Let's begin with a glutamate. It sits on a helix of our target, a VapC family toxin from Desulfocurvibacter africanus, beside a hydrophobic patch, and our binder, a nanobody, reaches across both.

Here is the target: MASRLLLDTCALLWWFGNPGKLSAAARQAIEESDLLVSAVSGYEIALKINLGKLELSMDLGELLVAVKAYPGMRPLPVTMEHAAMAGALPFTHKDPFDRIIVAQAKVEGVKIVTSDAVFEEYGVGVVW

And here is the starting nanobody: DVQLQESGGGSVQAGGSLTLSCTASGLISRILLMGWYRQAPGKERELIATIDAEGDIIYKDSVQGRFIITRDNTGDNTKSTVTLQMNRLKPEDTAVYYCNTLLKGLGSRTWGQGTRVTVSS

This is the structural model for those sequences.
């Protein structure tokens, strides 16, 4: 039974665009696990492109199709429970996208693939 | 681990048609997406069309209805071929067209050498 992991936005982008930036442990975990991709990562990516703050090496539509086509990877919707938990988290970190991802990981009982140690402060397992 | 062979392209007057072809060989079972990007002089590469193994297609808006991508996996499990039929070509379609594949796992994208398309008015 493969465990499930939730990718943060950077890990998702690196996996499809530049996997050499992922640690060896993160790459191995991605290859061995079922993967969740938060819908909030789709919003974050589109928003940052629109604001001129992010350049993708691939088309956003292409990325979204790739997530659906990748064996063992699936989008994770943001539920009311996810959103409510995200709003209730302690104010250790202000980034609303990260707060939603942390809340989803807690509700779903999964670890996060991320290089950002801040996620551990919320009591969520991290793979890196 | 995947090798690409491109063919087609060339010069045509506005309103004309051209066909591009790209054949992938090697570990083709790892291909998630296969298609074309293009790059005009002084511009960034942009997606033109891509198709997945199940036949789901994305086109750039400006080529939708004019360009048709098809994928043929028949008969040869060691090769996968995509074809881009480009109709009603415009001078703004002038670019180098790059076949590419997005693969599962590490080394996620392979690019072809590029095929020049020139559309004169």
């Amino acid at each position: 039974m493969a465990s499930r992991l939730l990718l943060d936005t950077c890990a998702l982008l690196w996996w499809f665009g530049n996997p050499g930036k992922l640690s060896a442990a993160a790459r191995q975990a991605i290859e061995e696990s079922d993967l969740l991709v938060s819908a909030v990562s789709g919003y974050e990516i589109a928003l940052k492109i629109n604001l001129g703050k992010l350049e993708l090496s691939m088309d956003l539509g292409e990325l979204l199709v790739a997530v659906k086509a990748y064996p063992g990877m699936r989008p994770l919707p943001v539920t009311m429970e996810h959103a409510a938990m995200a709003g209730a988290l302690p104010f250790t970190h202000k980034d609303p996208f990260d707060r939603i991802i942390v809340a989803q990981a807690k509700v779903e009982g999964v670890k996060i693939v991320t290089s950002d140690a801040v996620f551990e402060e919320y009591g969520v397992g991290v793979v890196w | 681990d995947v090798q690409l062979q491109e063919s087609g392209g060339g010069s045509v007057q506005a309103g004309g048609s051209l066909t591009l072809s790209c054949t992938a060989s090697g570990l083709i079972s790892r291909i998630l997406l296969m298609g074309w990007y293009r790059q005009a002089p002084g511009k960034e590469r942009e997606l033109i069309a891509t198709i997945d193994a199940e036949g789901d297609i994305i086109y750039k808006d400006s080529v939708q209805g004019r360009f048709i991508i098809t994928r043929d996996n028949t008969g040869d499990n060691t090769k996968s071929t995509v074809t881009l039929q480009m109709n009603r070509l415009k001078p703004e379609d002038t670019a180098v067209y790059y076949c590419n594949t997005l693969l599962k796992g590490l080394g996620s994208r392979t690019w072809g050498q590029g095929t020049r398309v020139t559309v004169s008015s």

We number sequentially along each chain, without an antibody scheme, and that glutamate is the target's Glu62. Around it gather the binder's Leu33, Tyr37, Leu47 and Arg109. At each step we compare a variant with the baseline, the best design so far. Every structure and effect here is a computed prediction, untested by experiment.

## Step 1: I58N

In simulations of the complex, the I58N variant binds less favorably than the baseline. The binder's Ile58, in CDR2, rests against the target's Gly61 and Val65, while asparagine keeps only Val65. Other contacts shift too, but a polar amide probably suits this nonpolar spot poorly. We keep isoleucine.

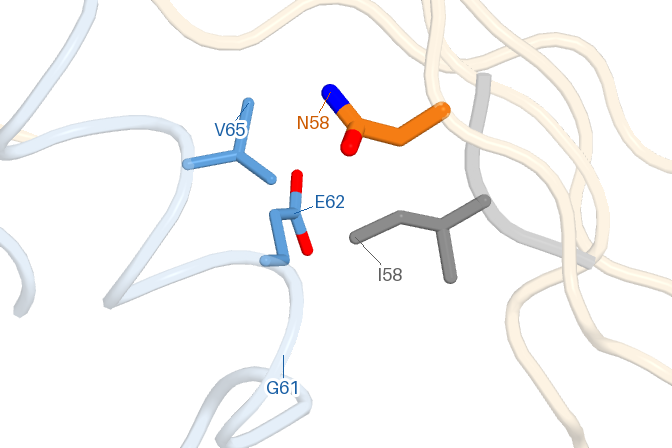
I58N beside target Gly61, Glu62 and Val65, with the old side chain gray, the new one orange and target residues blue. Here and below, any dashes link polar atoms that lie close in one sampled model; the text goes by what most predictions agree on, which may be fewer bonds.

## Step 2: R109N

Where R109N is made, in CDR3, predicted affinity falls sharply. Arginine forms a salt bridge with the target's Glu62; with asparagine, the binder cannot be placed reliably. A short, neutral side chain presumably cannot replace that charge pairing, so arginine stays.

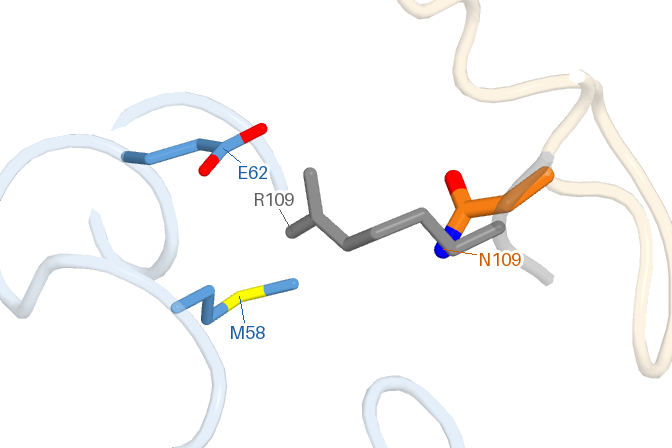
R109N with target Met58 and Glu62.

## Step 3: L106I

Swap in L106I and the nanobody is expected to bind much like the baseline. Either isomer at this CDR3 position lies against the target's Trp15, Pro19 and Arg27, suggesting that the branching matters little here. We stay with leucine.

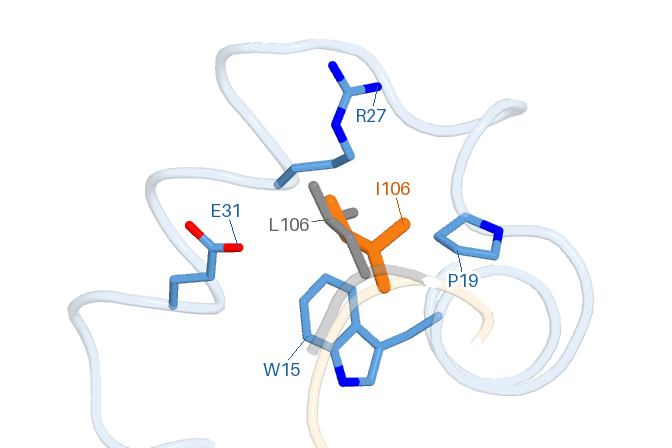
L106I near target Trp15, Pro19, Arg27 and Glu31.

## Step 4: D52S

When introduced into CDR2, D52S improves modelled binding. Aspartate only grazes the target's Val65 and Ala69, and serine just brushes Ala69. Nearby, though, the binder's Leu32 gains contact with target Ala66 and Ala69, and its Asp56 with target Lys68. Removing a charge beside nonpolar residues may let the loops settle closer. D52S joins the baseline.

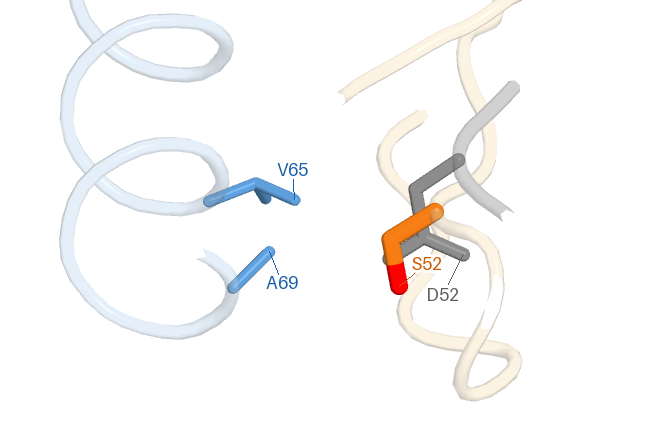
D52S facing target Val65 and Ala69.

## Step 5: L32A

Per the model, L32A probably lowers affinity a great deal. Leu32, in CDR1, covers the target's Ala66, Ala69 and Tyr70, and the alanine variant yields no trustworthy arrangement of the complex. A methyl group is likely too small for that patch, so we retain leucine.

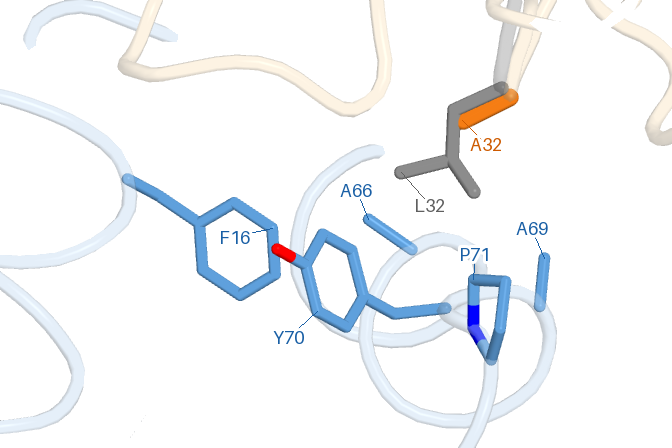
L32A among target Phe16, Ala66, Ala69 and Tyr70.

## Step 6: L33Y and R109K

L33Y plus R109K versus the baseline: much weaker, by prediction. The binder's Leu33, in CDR1, sits against target Glu62, Val65 and Ala66, while its Arg109 pairs with Glu62. The variant's contacts are too uncertain to read, and this pair alone cannot tell us which mutation is responsible. We take neither.

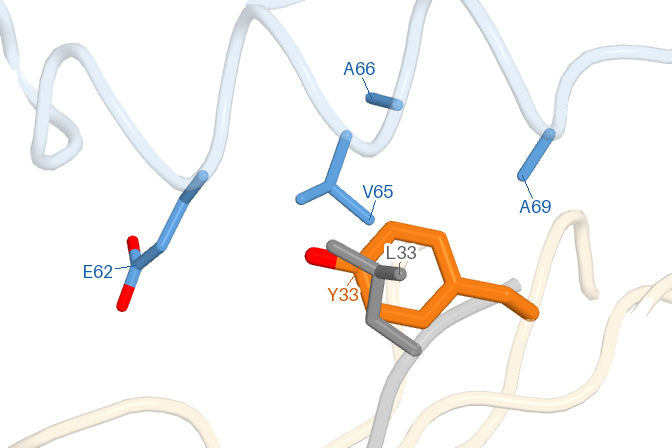
L33Y with target Glu62, Val65, Ala66 and Ala69.

## Step 7: L33Y

Simulated with the target, the variant carrying only L33Y binds far less favorably than the baseline. Leucine's fit against the target helix again gives way to an uncertain placement, perhaps because the ring is too bulky. So tyrosine alone is enough to do the damage, and the effect of R109K remains unknown. Leucine stays.

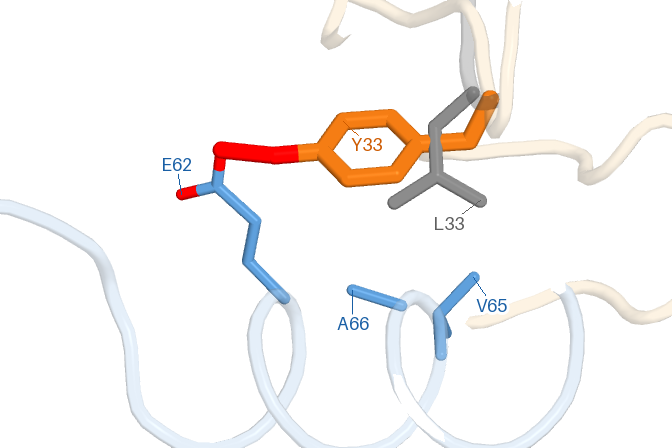
L33Y beside target Glu62, Val65 and Ala66.

## Step 8: A53S and I58L

Make A53S and I58L together in CDR2, and computed affinity climbs. Ala53 has no consistent partner, whereas serine lightly touches the target's Ala69. Leu58 keeps target Gly61 and trades Val65 for Glu62. Meanwhile the binder's Glu54 meets Ala69, and its Leu106 eases off target Pro19. We cannot divide the credit, and both mutations go forward.

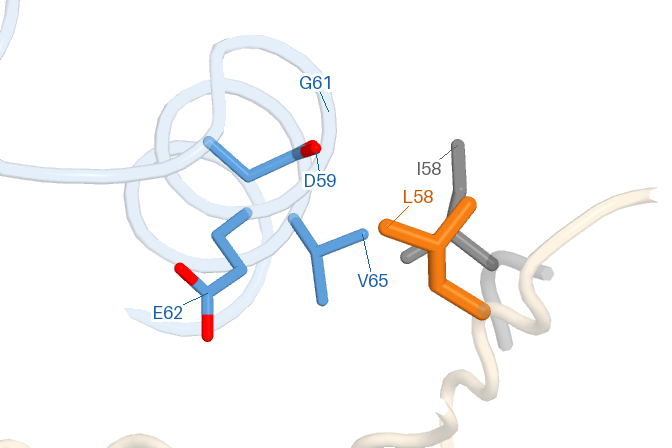
I58L near target Asp59, Gly61, Glu62 and Val65.

## Step 9: K104P

Swap in K104P and we get a stronger predicted binder. Lysine, in CDR3, lies on the target's Tyr70 and Pro71; proline nestles against Trp15, Phe16 and Tyr70. The binder's Gly105 gains a backbone-to-backbone hydrogen bond with Trp15, and its Tyr37 recovers a hydrogen bond to the backbone of target Asp59. Proline's compact ring plausibly suits the aromatic cluster while steadying the loop. We adopt it.

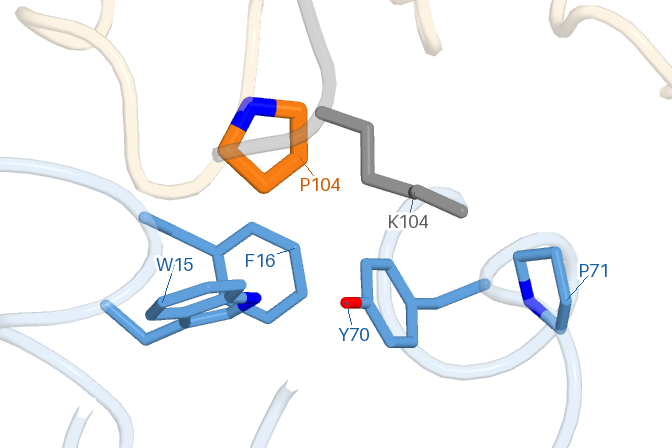
K104P with target Trp15, Phe16, Tyr70 and Pro71.

## Step 10: L102I and L106I

Introduced together into CDR3, L102I and L106I have little effect on modelled binding. Position 102 goes from skimming the target's Phe16, Met58 and Ala66 to leaning on Glu62, while 106 stays at the edge of target Pro19. The binder's Arg109 adds a hydrogen bond to the backbone of target Ser57, without evident benefit. The baseline stands.

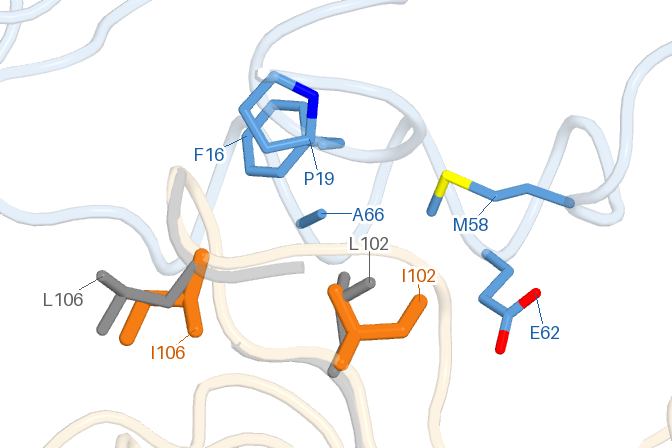
L102I and L106I amid target Phe16, Pro19, Met58, Glu62 and Ala66.

## Step 11: L33V and T50Y

According to the model, L33V with T50Y probably lowers affinity steeply. Valine keeps leucine's contacts with target Glu62 and Ala66. In CDR2, Thr50 hardly reaches Glu62, whereas tyrosine presses on Glu62 and Val65 and hydrogen-bonds to the target backbone at Gly61 and Glu62. However, the binder's Tyr37 and Leu47 lose their packing against Glu62, and its Leu58 loses Val65, which it touches in the current baseline. Tyrosine may crowd its neighbors, though valine could share the blame. We drop both.

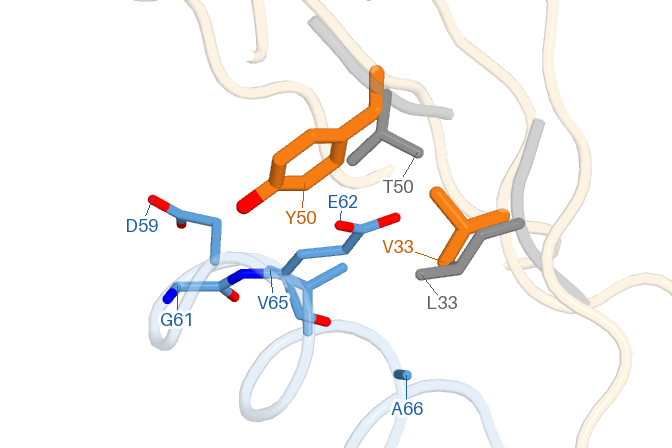
L33V and T50Y along target Gly61, Glu62, Val65 and Ala66.

## Step 12: R30K and S108T

R30K plus S108T against the baseline: about equivalent, as computed. In CDR1, lysine gives up arginine's salt bridge to target Glu31. In CDR3, threonine loses serine's hydrogen bond to the backbone of target Gly17, but still touches that residue and adds Pro19. Either those polar links matter little or the changes offset each other. Neither mutation is kept.

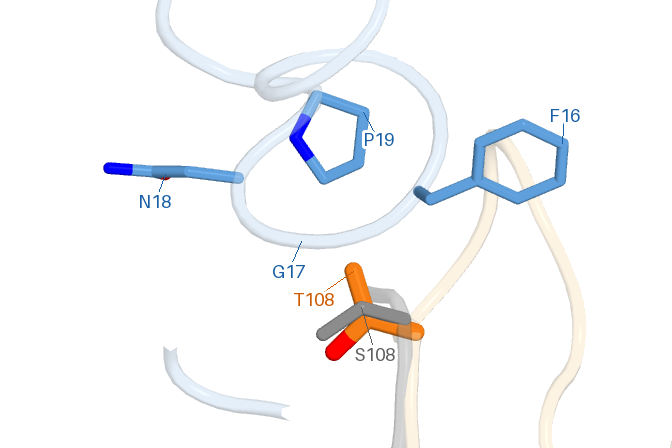
S108T beside target Phe16, Gly17, Asn18 and Pro19.

## Step 13: S52W and P104F

In simulation, the variant with S52W and P104F binds far less favorably. The binder's Ser52 skirts target Val65 and Ala69, and its Pro104 fits the aromatic cluster; with both replaced, no dependable binding geometry emerges. Either large ring might be hard to accommodate, and we keep neither.

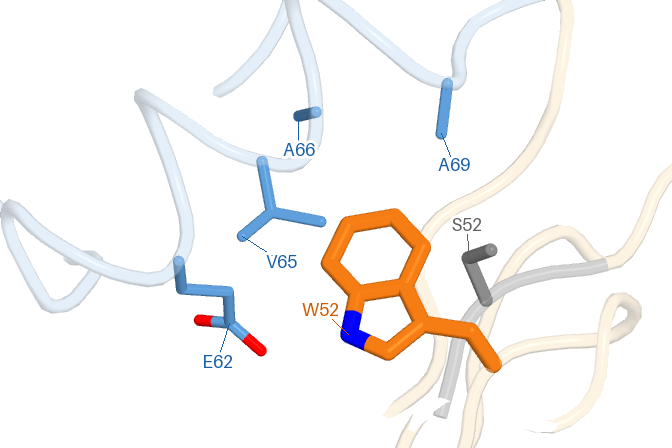
S52W facing target Glu62, Val65, Ala66 and Ala69.

## Step 14: S52R and R109Y

Where S52R and R109Y are made, expected affinity plunges. Tyrosine cannot reproduce the salt bridge to target Glu62, and arginine brings bulk and charge where serine grazed target Val65 and Ala69. Either could hurt, but the variant's placement is too doubtful to say. The baseline holds.

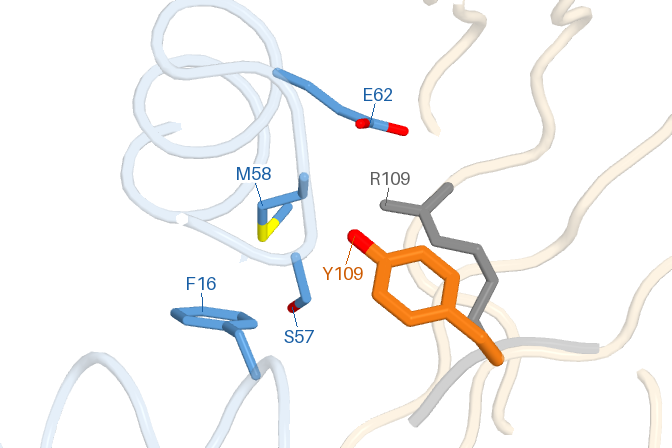
R109Y, laid onto the earlier design's pose, with target Phe16, Ser57, Met58 and Glu62.

## Step 15: D56R

Put D56R into CDR2 and predicted binding ends up about level with the baseline. Arginine still lies along the target's Lys68 but loses aspartate's salt bridge to it, and the binder's Leu33 loses target Ala66. These contacts do not explain why the charge reversal is tolerated. We keep aspartate.

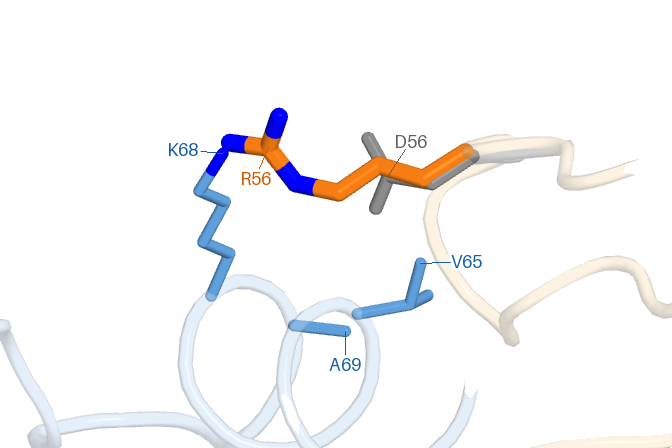
D56R near target Val65, Lys68 and Ala69.

## What this target wants

The best design carries D52S, A53S, I58L and K104P, and is predicted to bind far better than the start, with a confidently modelled interface.

Here is its sequence: DVQLQESGGGSVQAGGSLTLSCTASGLISRILLMGWYRQAPGKERELIATISSEGDILYKDSVQGRFIITRDNTGDNTKSTVTLQMNRLKPEDTAVYYCNTLLPGLGSRTWGQGTRVTVSS

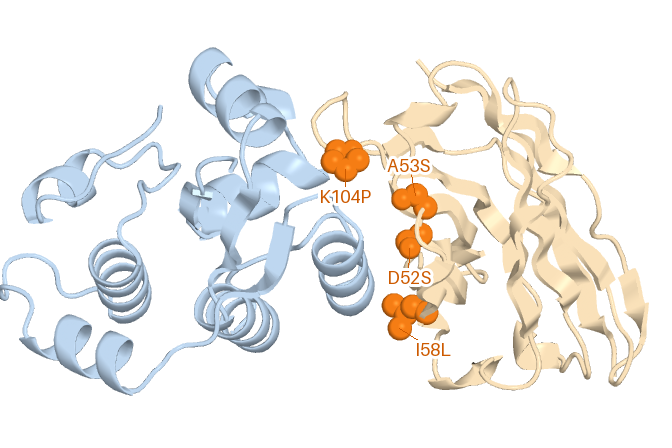
The whole final complex, with the target pale blue, the binder pale orange and side chains that differ from the start as orange spheres.

So we return to the target's Glu62. The predictions favor a binder that meets it with arginine at 109, alongside a hydrogen bond from Tyr37 and packing from Leu47, although those framework residues were never varied. Along the target helix they favor medium-sized aliphatic side chains, here leucines at binder positions 32, 33 and 58, with small, neutral serine at 52. Leu58 is supported only jointly with Ser53. Against the target's Trp15, Phe16 and Tyr70, they favor proline at 104.

Binder positions 30, 56, 102, 106 and 108 appear tolerant of the mutations tried. The predictions argue against shrinking 32 to alanine, putting tyrosine at 33, or putting asparagine at 58 or 109. Bulky residues at 50, 52 and 104 also look risky, though we see them only in paired mutations.